# Substitutions in a minibinder against a B12 binding domain-containing protein

The binder covers a helical surface on the B12 binding domain-containing protein of Desulfofustis glycolicus. Leucines and tyrosines make much of this surface hydrophobic, while glutamates, a histidine and a tryptophan vary its chemistry.

Target sequence: MTENVHKCSMISEDVYDRYLEALLRGDSCTCLKIIDGLLDEQVRPIVMYVDLLQRSLYRIGELWEHNRVSVATEHLATTITERTLAAIYPTLSWPENGASR

Starting binder, 72 residues: SEEERERLFEIAEKKMVRVIRELIPGVSEEAIEKRRKKMRKQWEEIPKEHIVNESIAERFGVLQALDFLIEQ

Co-folded model of the target and the binder:
């Protein structure tokens, strides 16, 4: 039996909940501040893409499907995700470093 | 209808490609086509009642762009 200790998961449920709440109210500024904080803590970009951006965008779709959010809310959340995706992407940067913030 | 579903896929595809190209202007057409094939496969698995408008199609396109970036 192999023991696989927790790997690279740096997104607490509290952070996810705060991000999702900001996303639902269309608060791109708060979403970006959360991203900046995670980058300052050196959370890896792939963790943010999977555990924050993808996870929250899938959750938004579920809420829409169950009539818990309007299509306008869903659309704005998608647009904000495009912005946060772009803010994170430069830090995925190519082999020359990864050391910059 | 299947015509509307295909129109919505086209919208999702355009969104995916736009997002990828804005971030990676030099991305190869081959890489885009490989992602498009995966995208089509996943699209066909989505229940029809879950893809009913352009906004939802655009969300799917952004999710596909995210998958593309994660794979890079």
């Amino acid at each position: 039996m192999t023991e696989n200790v927790h790997k690279c998961s740096m997104i607490s449920e509290d952070v996810y909940d705060r991000y999702l709440e900001a996303l639902l109210r269309g608060d791109s500024c708060t979403c970006l501040k959360i991203i900046d904080g995670l980058l300052d803590e050196q959370v890896r970009p792939i963790v943010m893409y999977v555990d924050l951006l993808q996870r929250s965008l899938y959750r938004i779709g579920e809420l829409w499907e169950h009539n818990r959010v309007s299509v306008a809310t869903e659309h704005l959340a998608t647009t904000i995700t495009e912005r946060t995706l772009a803010a994170i992407y430069p830090t995925l940067s190519w082999p020359e470093n990864g050391a910059s913030r | 209808s299947e015509e509307e579903r295909e129109r919505l896929f086209e919208i999702a595809e355009k969104k995916m490609v736009r997002v990828i190209r804005e971030l990676i202007p030099g991305v190869s057409e081959e890489a885009i086509e490989k992602r498009r094939k995966k995208m089509r496969k996943q699209w066909e698995e989505i229940p029809k009642e879950h893809i009913v408008n352009e906004s939802i199609a655009e969300r799917f396109g952004v999710l596909q762009a995210l998958d593309f970036l994660i794979e890079q």

Binder helix 3 runs from target Trp64 and Glu74, past Leu57, to Tyr49. Binder helix 1 meets target Glu82, Leu85 and Tyr89. All structures and outcomes here come from computational prediction, and none is measured in a lab. Each mutant is built on the best design so far and compared with it, and its substitutions are kept only if it does better.

## K15N/R59W/D67S

This mutant is predicted to be strongly deleterious. Originally, binder Lys15 and Arg59 form salt bridges with target Glu82 and Glu74, and binder Asp67 hydrogen-bonds to target Gln54. The mutant cannot be placed reliably, and no one substitution can be blamed.

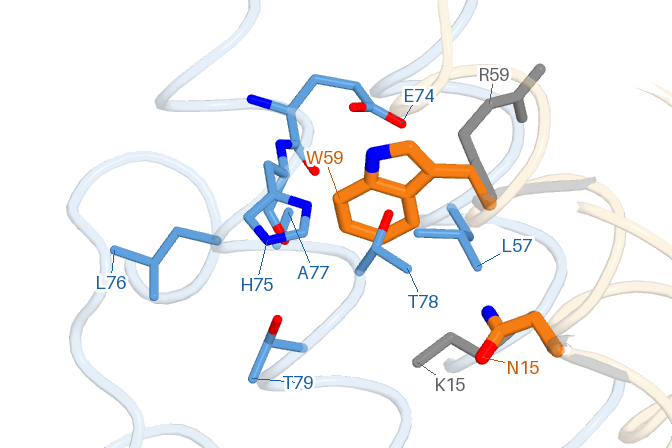
R59W and K15N overlaid on the earlier pose near target Leu57, Glu74 and Thr78, with old side chains gray, new ones orange and target residues blue. Here and below, any dashes link polar atoms that lie close in one sampled model; the text follows the consensus of the predictions, so the two can differ.

## S55G

Computed binding goes down with S55G. Binder Ser55, in helix 3, hydrogen-bonds to target Glu74, whereas glycine only grazes Glu74 and His75. Glycine may leave this spot underpacked or loosen the helix.

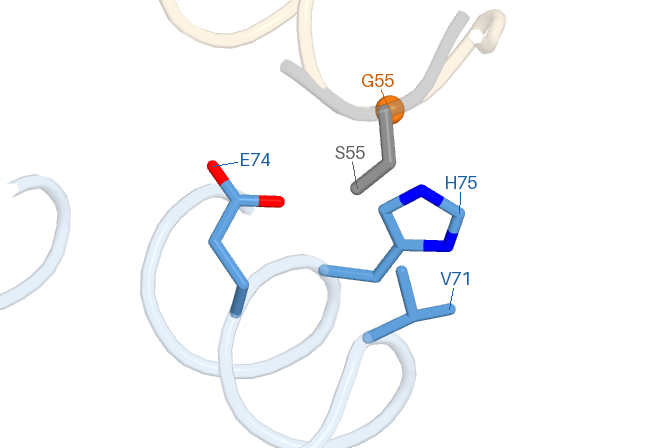
S55G beside target Val71, Glu74 and His75.

## R59I

The modelled interface deteriorates sharply with R59I. Binder Arg59 lies against target Leu57 and Gly61 while pairing with Glu74. Isoleucine offers neither that reach nor that charge, which may explain why no dependable pose emerges.

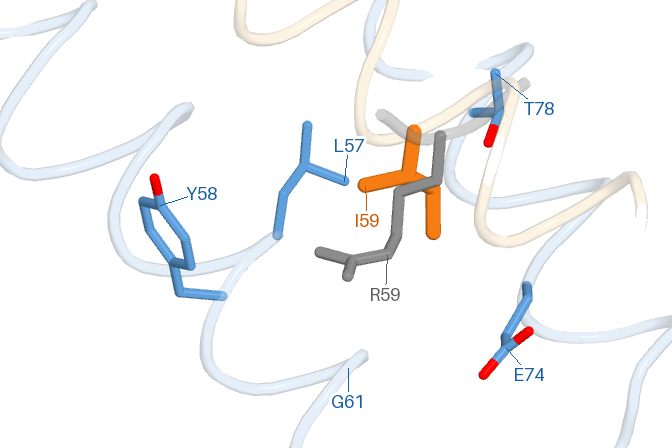
R59I with target Leu57, Gly61 and Glu74.

## N53D/S55T/E58F

Together, these substitutions are predicted to be deleterious. Binder Thr55 touches target Val71 instead of bonding to Glu74, binder Phe58 rests on target His75 and Thr78, and binder Asp53 makes no lasting contact. The added packing apparently fails to offset the costs.

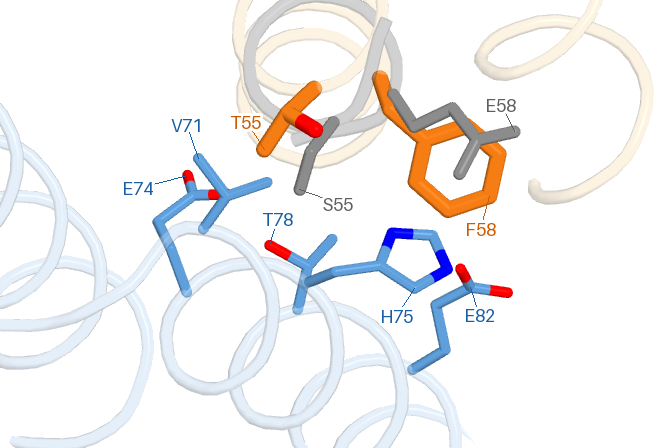
S55T and E58F near target Val71, His75 and Thr78.

## I56A

Computed binding goes up with I56A, which is carried forward. Binder Ile56, in helix 3, presses against target Trp64 and Glu74, while alanine merely brushes Glu74. Binder Arg59 also loses its hydrogen bond to the target Leu57 backbone. Lost contacts do not explain a gain, though isoleucine may crowd this spot.

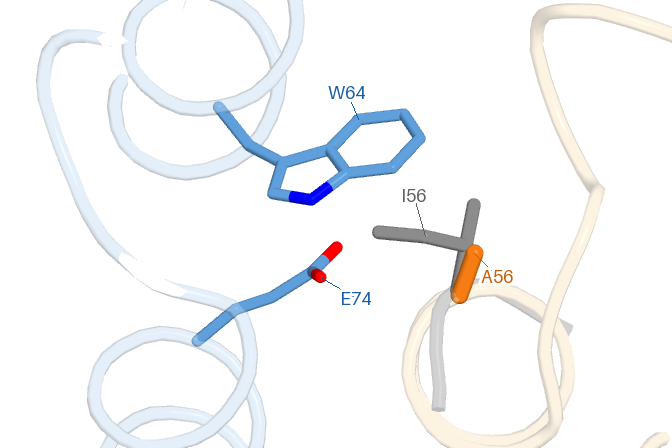
I56A beside target Trp64 and Glu74.

## R59H

R59H is predicted to be highly deleterious. The histidine contacts target Leu57, Ile60 and Glu74 and bonds to the Leu57 backbone, but the salt bridge to Glu74 disappears. Taken with R59I, this suggests that the site needs a long, positively charged side chain.

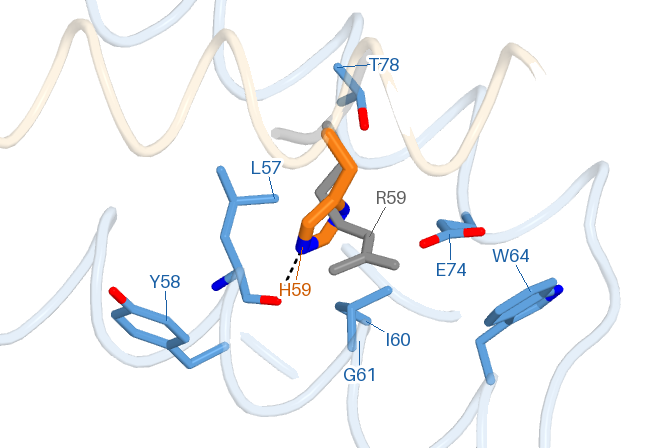
R59H among target Leu57, Ile60 and Glu74.

## I51P

The modelled interface improves with I51P, which joins I56A in the best design so far. Binder Ile51, in the loop before helix 3, has no stable target contact, but proline sits against target Trp64. Binder Asn53 and Ala56 now meet that ring too, as Val52 leaves it. Proline's restricted backbone may favor a better-fitting loop.

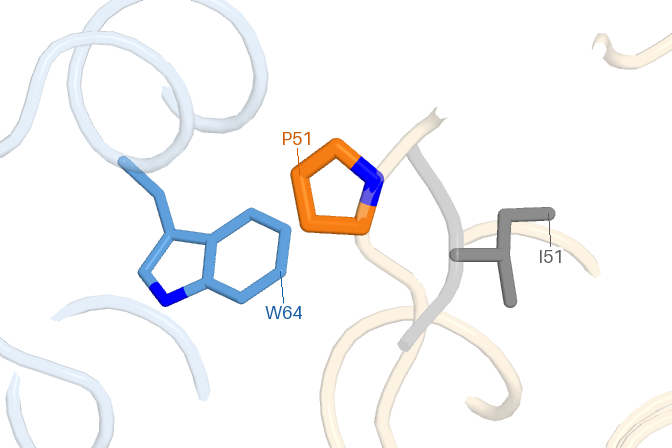
I51P at target Trp64, with the old binder overlaid on the new pose.

## L66I

L66I is predicted to be neutral and is set aside. In helix 3, isoleucine keeps leucine's contacts with target Tyr49, Gln54 and Leu85 but misses Leu53. Neighboring binder residues lose some packing, while the binder Leu63 backbone gains a hydrogen bond to target Gln54, so the changes may cancel.

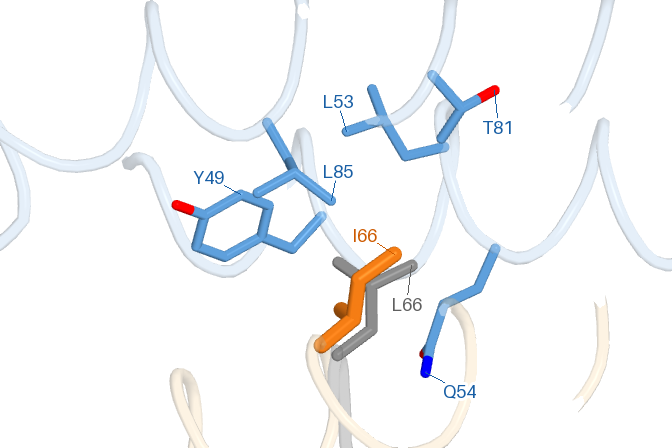
L66I among target Tyr49, Leu53, Gln54 and Leu85.

## V19A

With V19A, computed binding goes down. Binder Val19, in helix 1, fits against target Glu82 and Leu85. Alanine holds neither contact, probably because it is too short to span the gap.

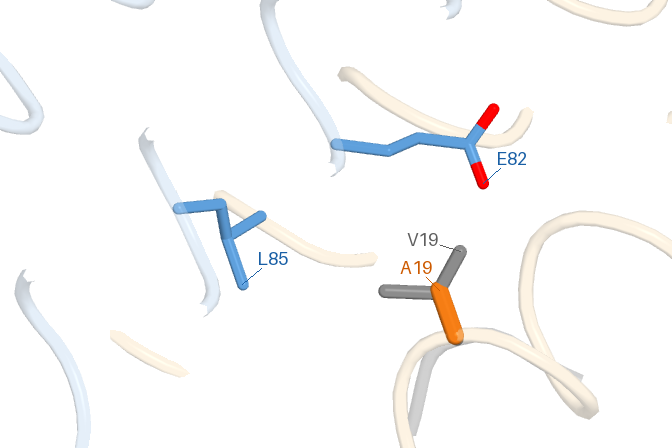
V19A opposite target Glu82 and Leu85.

## L23F/H50R/A56V

Here the modelled interface deteriorates greatly. Binder Phe23 retains contact with target Leu85, Ala86 and Tyr89, binder Arg50 replaces a hydrogen bond to target Glu65 with a salt bridge, and binder Val56 still meets target Trp64. However, binder Val19, Asn53 and Ser55 lose contacts. Added bulk may shift the fit, but its source is not isolated.

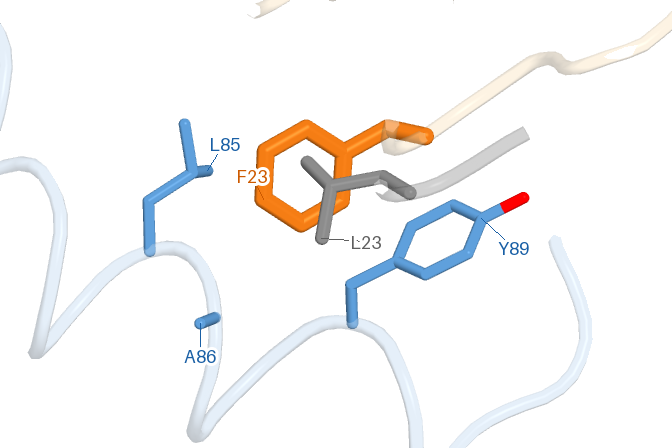
L23F with target Leu85, Ala86 and Tyr89.

## S55A

Computed binding is essentially unchanged by S55A, so it is not adopted here. Alanine trades serine's hydrogen bonds to target Glu74 and the His75 backbone for packing against both residues. Since glycine fares worse, a small side chain seems to matter more than the hydroxyl.

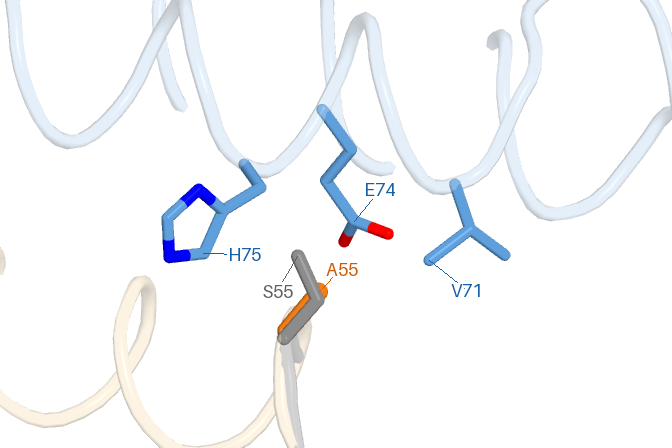
S55A beside target Val71, Glu74 and His75.

## N53V/A56R/D67H

This combination is predicted to be strongly deleterious. Binder Arg56 gains salt bridges to target Glu65 and Glu74, and binder His67 bonds to target Tyr58 as well as Gln54. Binder residue 53, however, leaves target Trp64. Extra polar contacts do not guarantee a better prediction, and the cause remains unresolved.

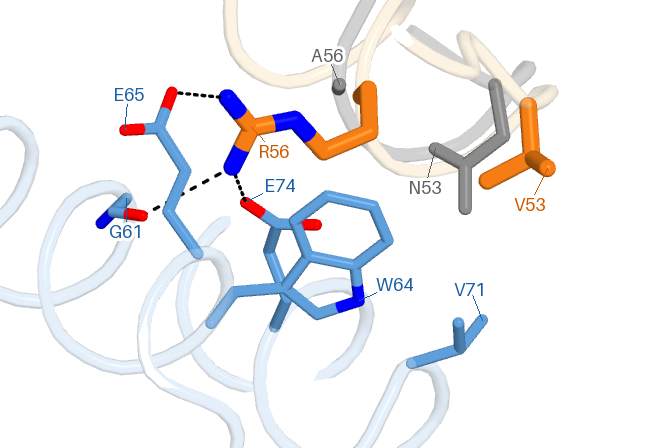
A56R and N53V near target Trp64, Glu65 and Glu74.

## E58S

The modelled interface deteriorates with E58S. In the best design so far, binder Glu58 hydrogen-bonds from helix 3 to target His75. Serine only skims target Thr78 and is probably too short to keep that bond.

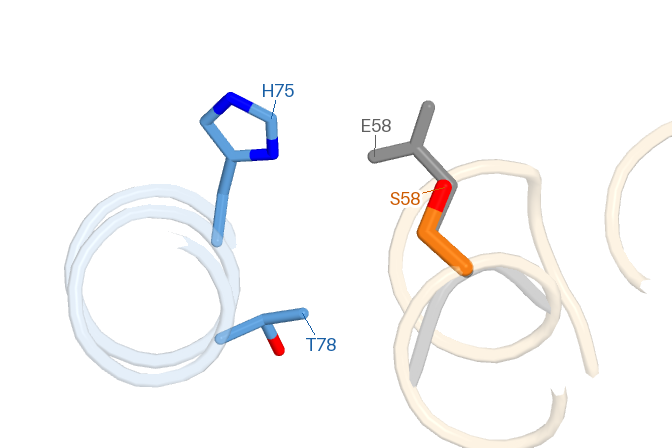
E58S with target His75 and Thr78.

## L63A

Computed binding goes down steeply with L63A. Binder Leu63, midway along helix 3, spans target Gln54, Leu57 and Tyr58, whereas alanine reaches only Tyr58. A gap in the hydrophobic center is the likely cost, and binder His50 also loses its bond to target Glu65.

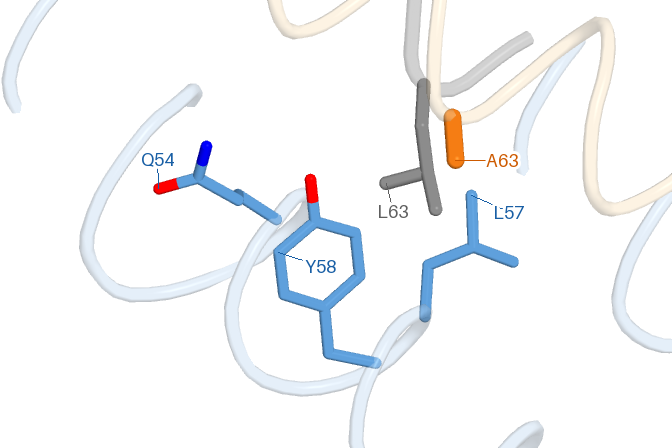
L63A opposite target Gln54, Leu57 and Tyr58.

## V62R/L63G/L66I

This mutant is predicted to be severely deleterious. Binder Val62 normally nestles among target Leu57, Thr78 and Glu82, but the mutant has no trustworthy pose. Because L66I alone is neutral, suspicion falls on the bulky arginine, the removal of the binder Leu63 side chain, or both.

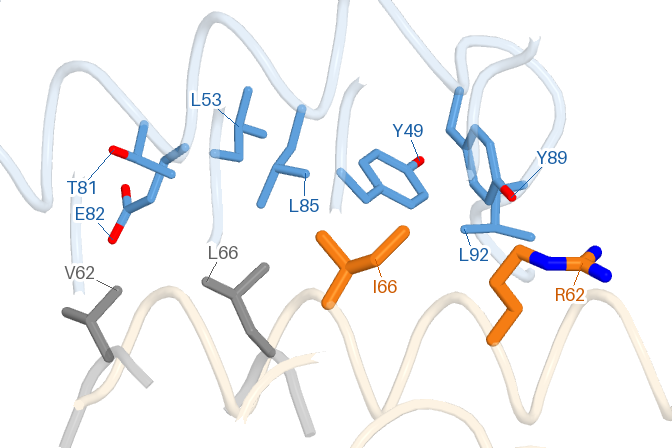
L66I and V62R with target Tyr49, Glu82 and Leu85.

## L69N

With L69N, the modelled interface deteriorates sharply. Binder Leu69, late in helix 3, contacts target Tyr49, Leu85 and Tyr89. Asparagine keeps only Tyr49, adding a hydrogen bond to it. That bond seems a poor exchange for covering a hydrophobic patch.

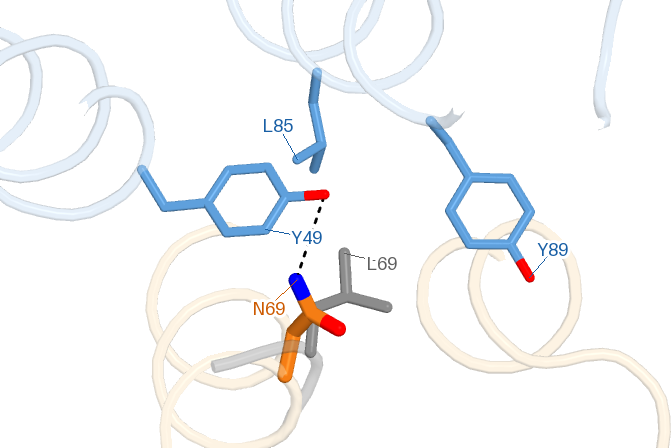
L69N among target Tyr49, Leu85 and Tyr89.

## N53D/S55F/R59H

Computed binding goes far down for this mutant. Binder Asp53 and Pro51 slip from target Trp64, and binder Phe55 swaps hydrogen bonds for packing against target Val71 and His75. Binder His59 hydrogen-bonds to target Glu74 and Thr78 but lacks the salt bridge. R59H is very costly alone and could account for the decline.

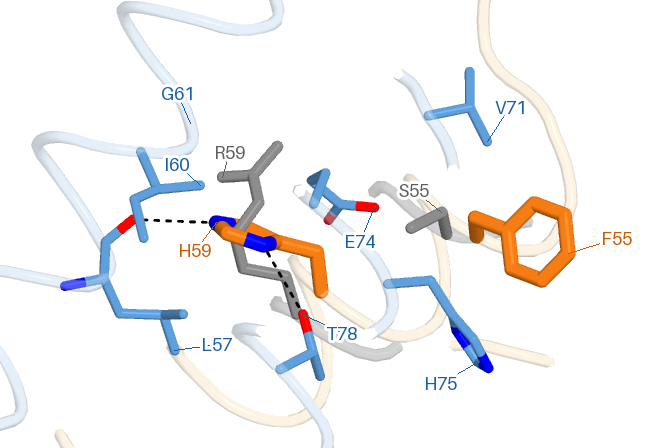
R59H and S55F near target Leu57, Val71, Glu74 and His75.

## P47V/S55A/L66I

These substitutions are predicted to be beneficial and are kept. Binder Ala55 lies against target Glu74 and His75, and binder Ile66 against target Tyr49, Gln54 and Leu85, as in the neutral single mutants. Binder residue 47, in helix 2, has no persistent target contact before or after, but binder Pro51 now also reaches target Glu65. P47V may act indirectly, although it is never tested alone.

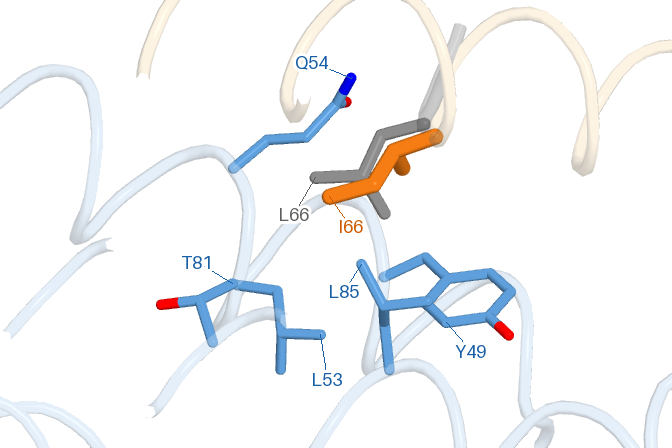
L66I with target Tyr49, Gln54 and Leu85.

## The design with P47V/I51P/S55A/A56/I66

The best design overall combines P47V/I51P/S55A/I56A/L66I. Its interface is modelled with confidence and is predicted to be far better than the starting one.

Final sequence: SEEERERLFEIAEKKMVRVIRELIPGVSEEAIEKRRKKMRKQWEEIVKEHPVNEAAAERFGVLQAIDFLIEQ

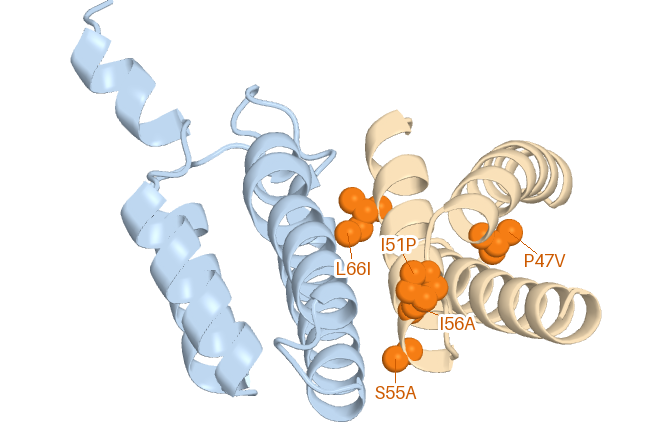
The final complex, with the target pale blue, the binder pale orange and the substituted side chains as orange spheres.

## What this target wants from a binder

The predictions favor a hydrophobic stripe on binder helix 3. Binder Leu63 covers target Leu57 and Tyr58, binder Leu69 covers target Tyr49 and Tyr89, and binder position 66 accepts leucine or isoleucine. From helix 1, binder Val19 adds packing against target Glu82 and Leu85. Binder Lys15, Leu23, Val62 and Ile70 also make contacts, but none is tested alone.

Toward the more polar end, the predictions favor arginine at binder position 59 for target Glu74, and glutamate at 58 for target His75. Nearby, they prefer small binder residues, alanine or serine at 55 and alanine at 56, with proline at 51 against target Trp64.

They disfavor shrinking binder Val19 or Leu63, making Leu69 polar, shortening Glu58, replacing Arg59, or putting glycine at 55. Mutants with bulky replacements at binder position 55 or 56 also fare poorly, though always alongside other substitutions.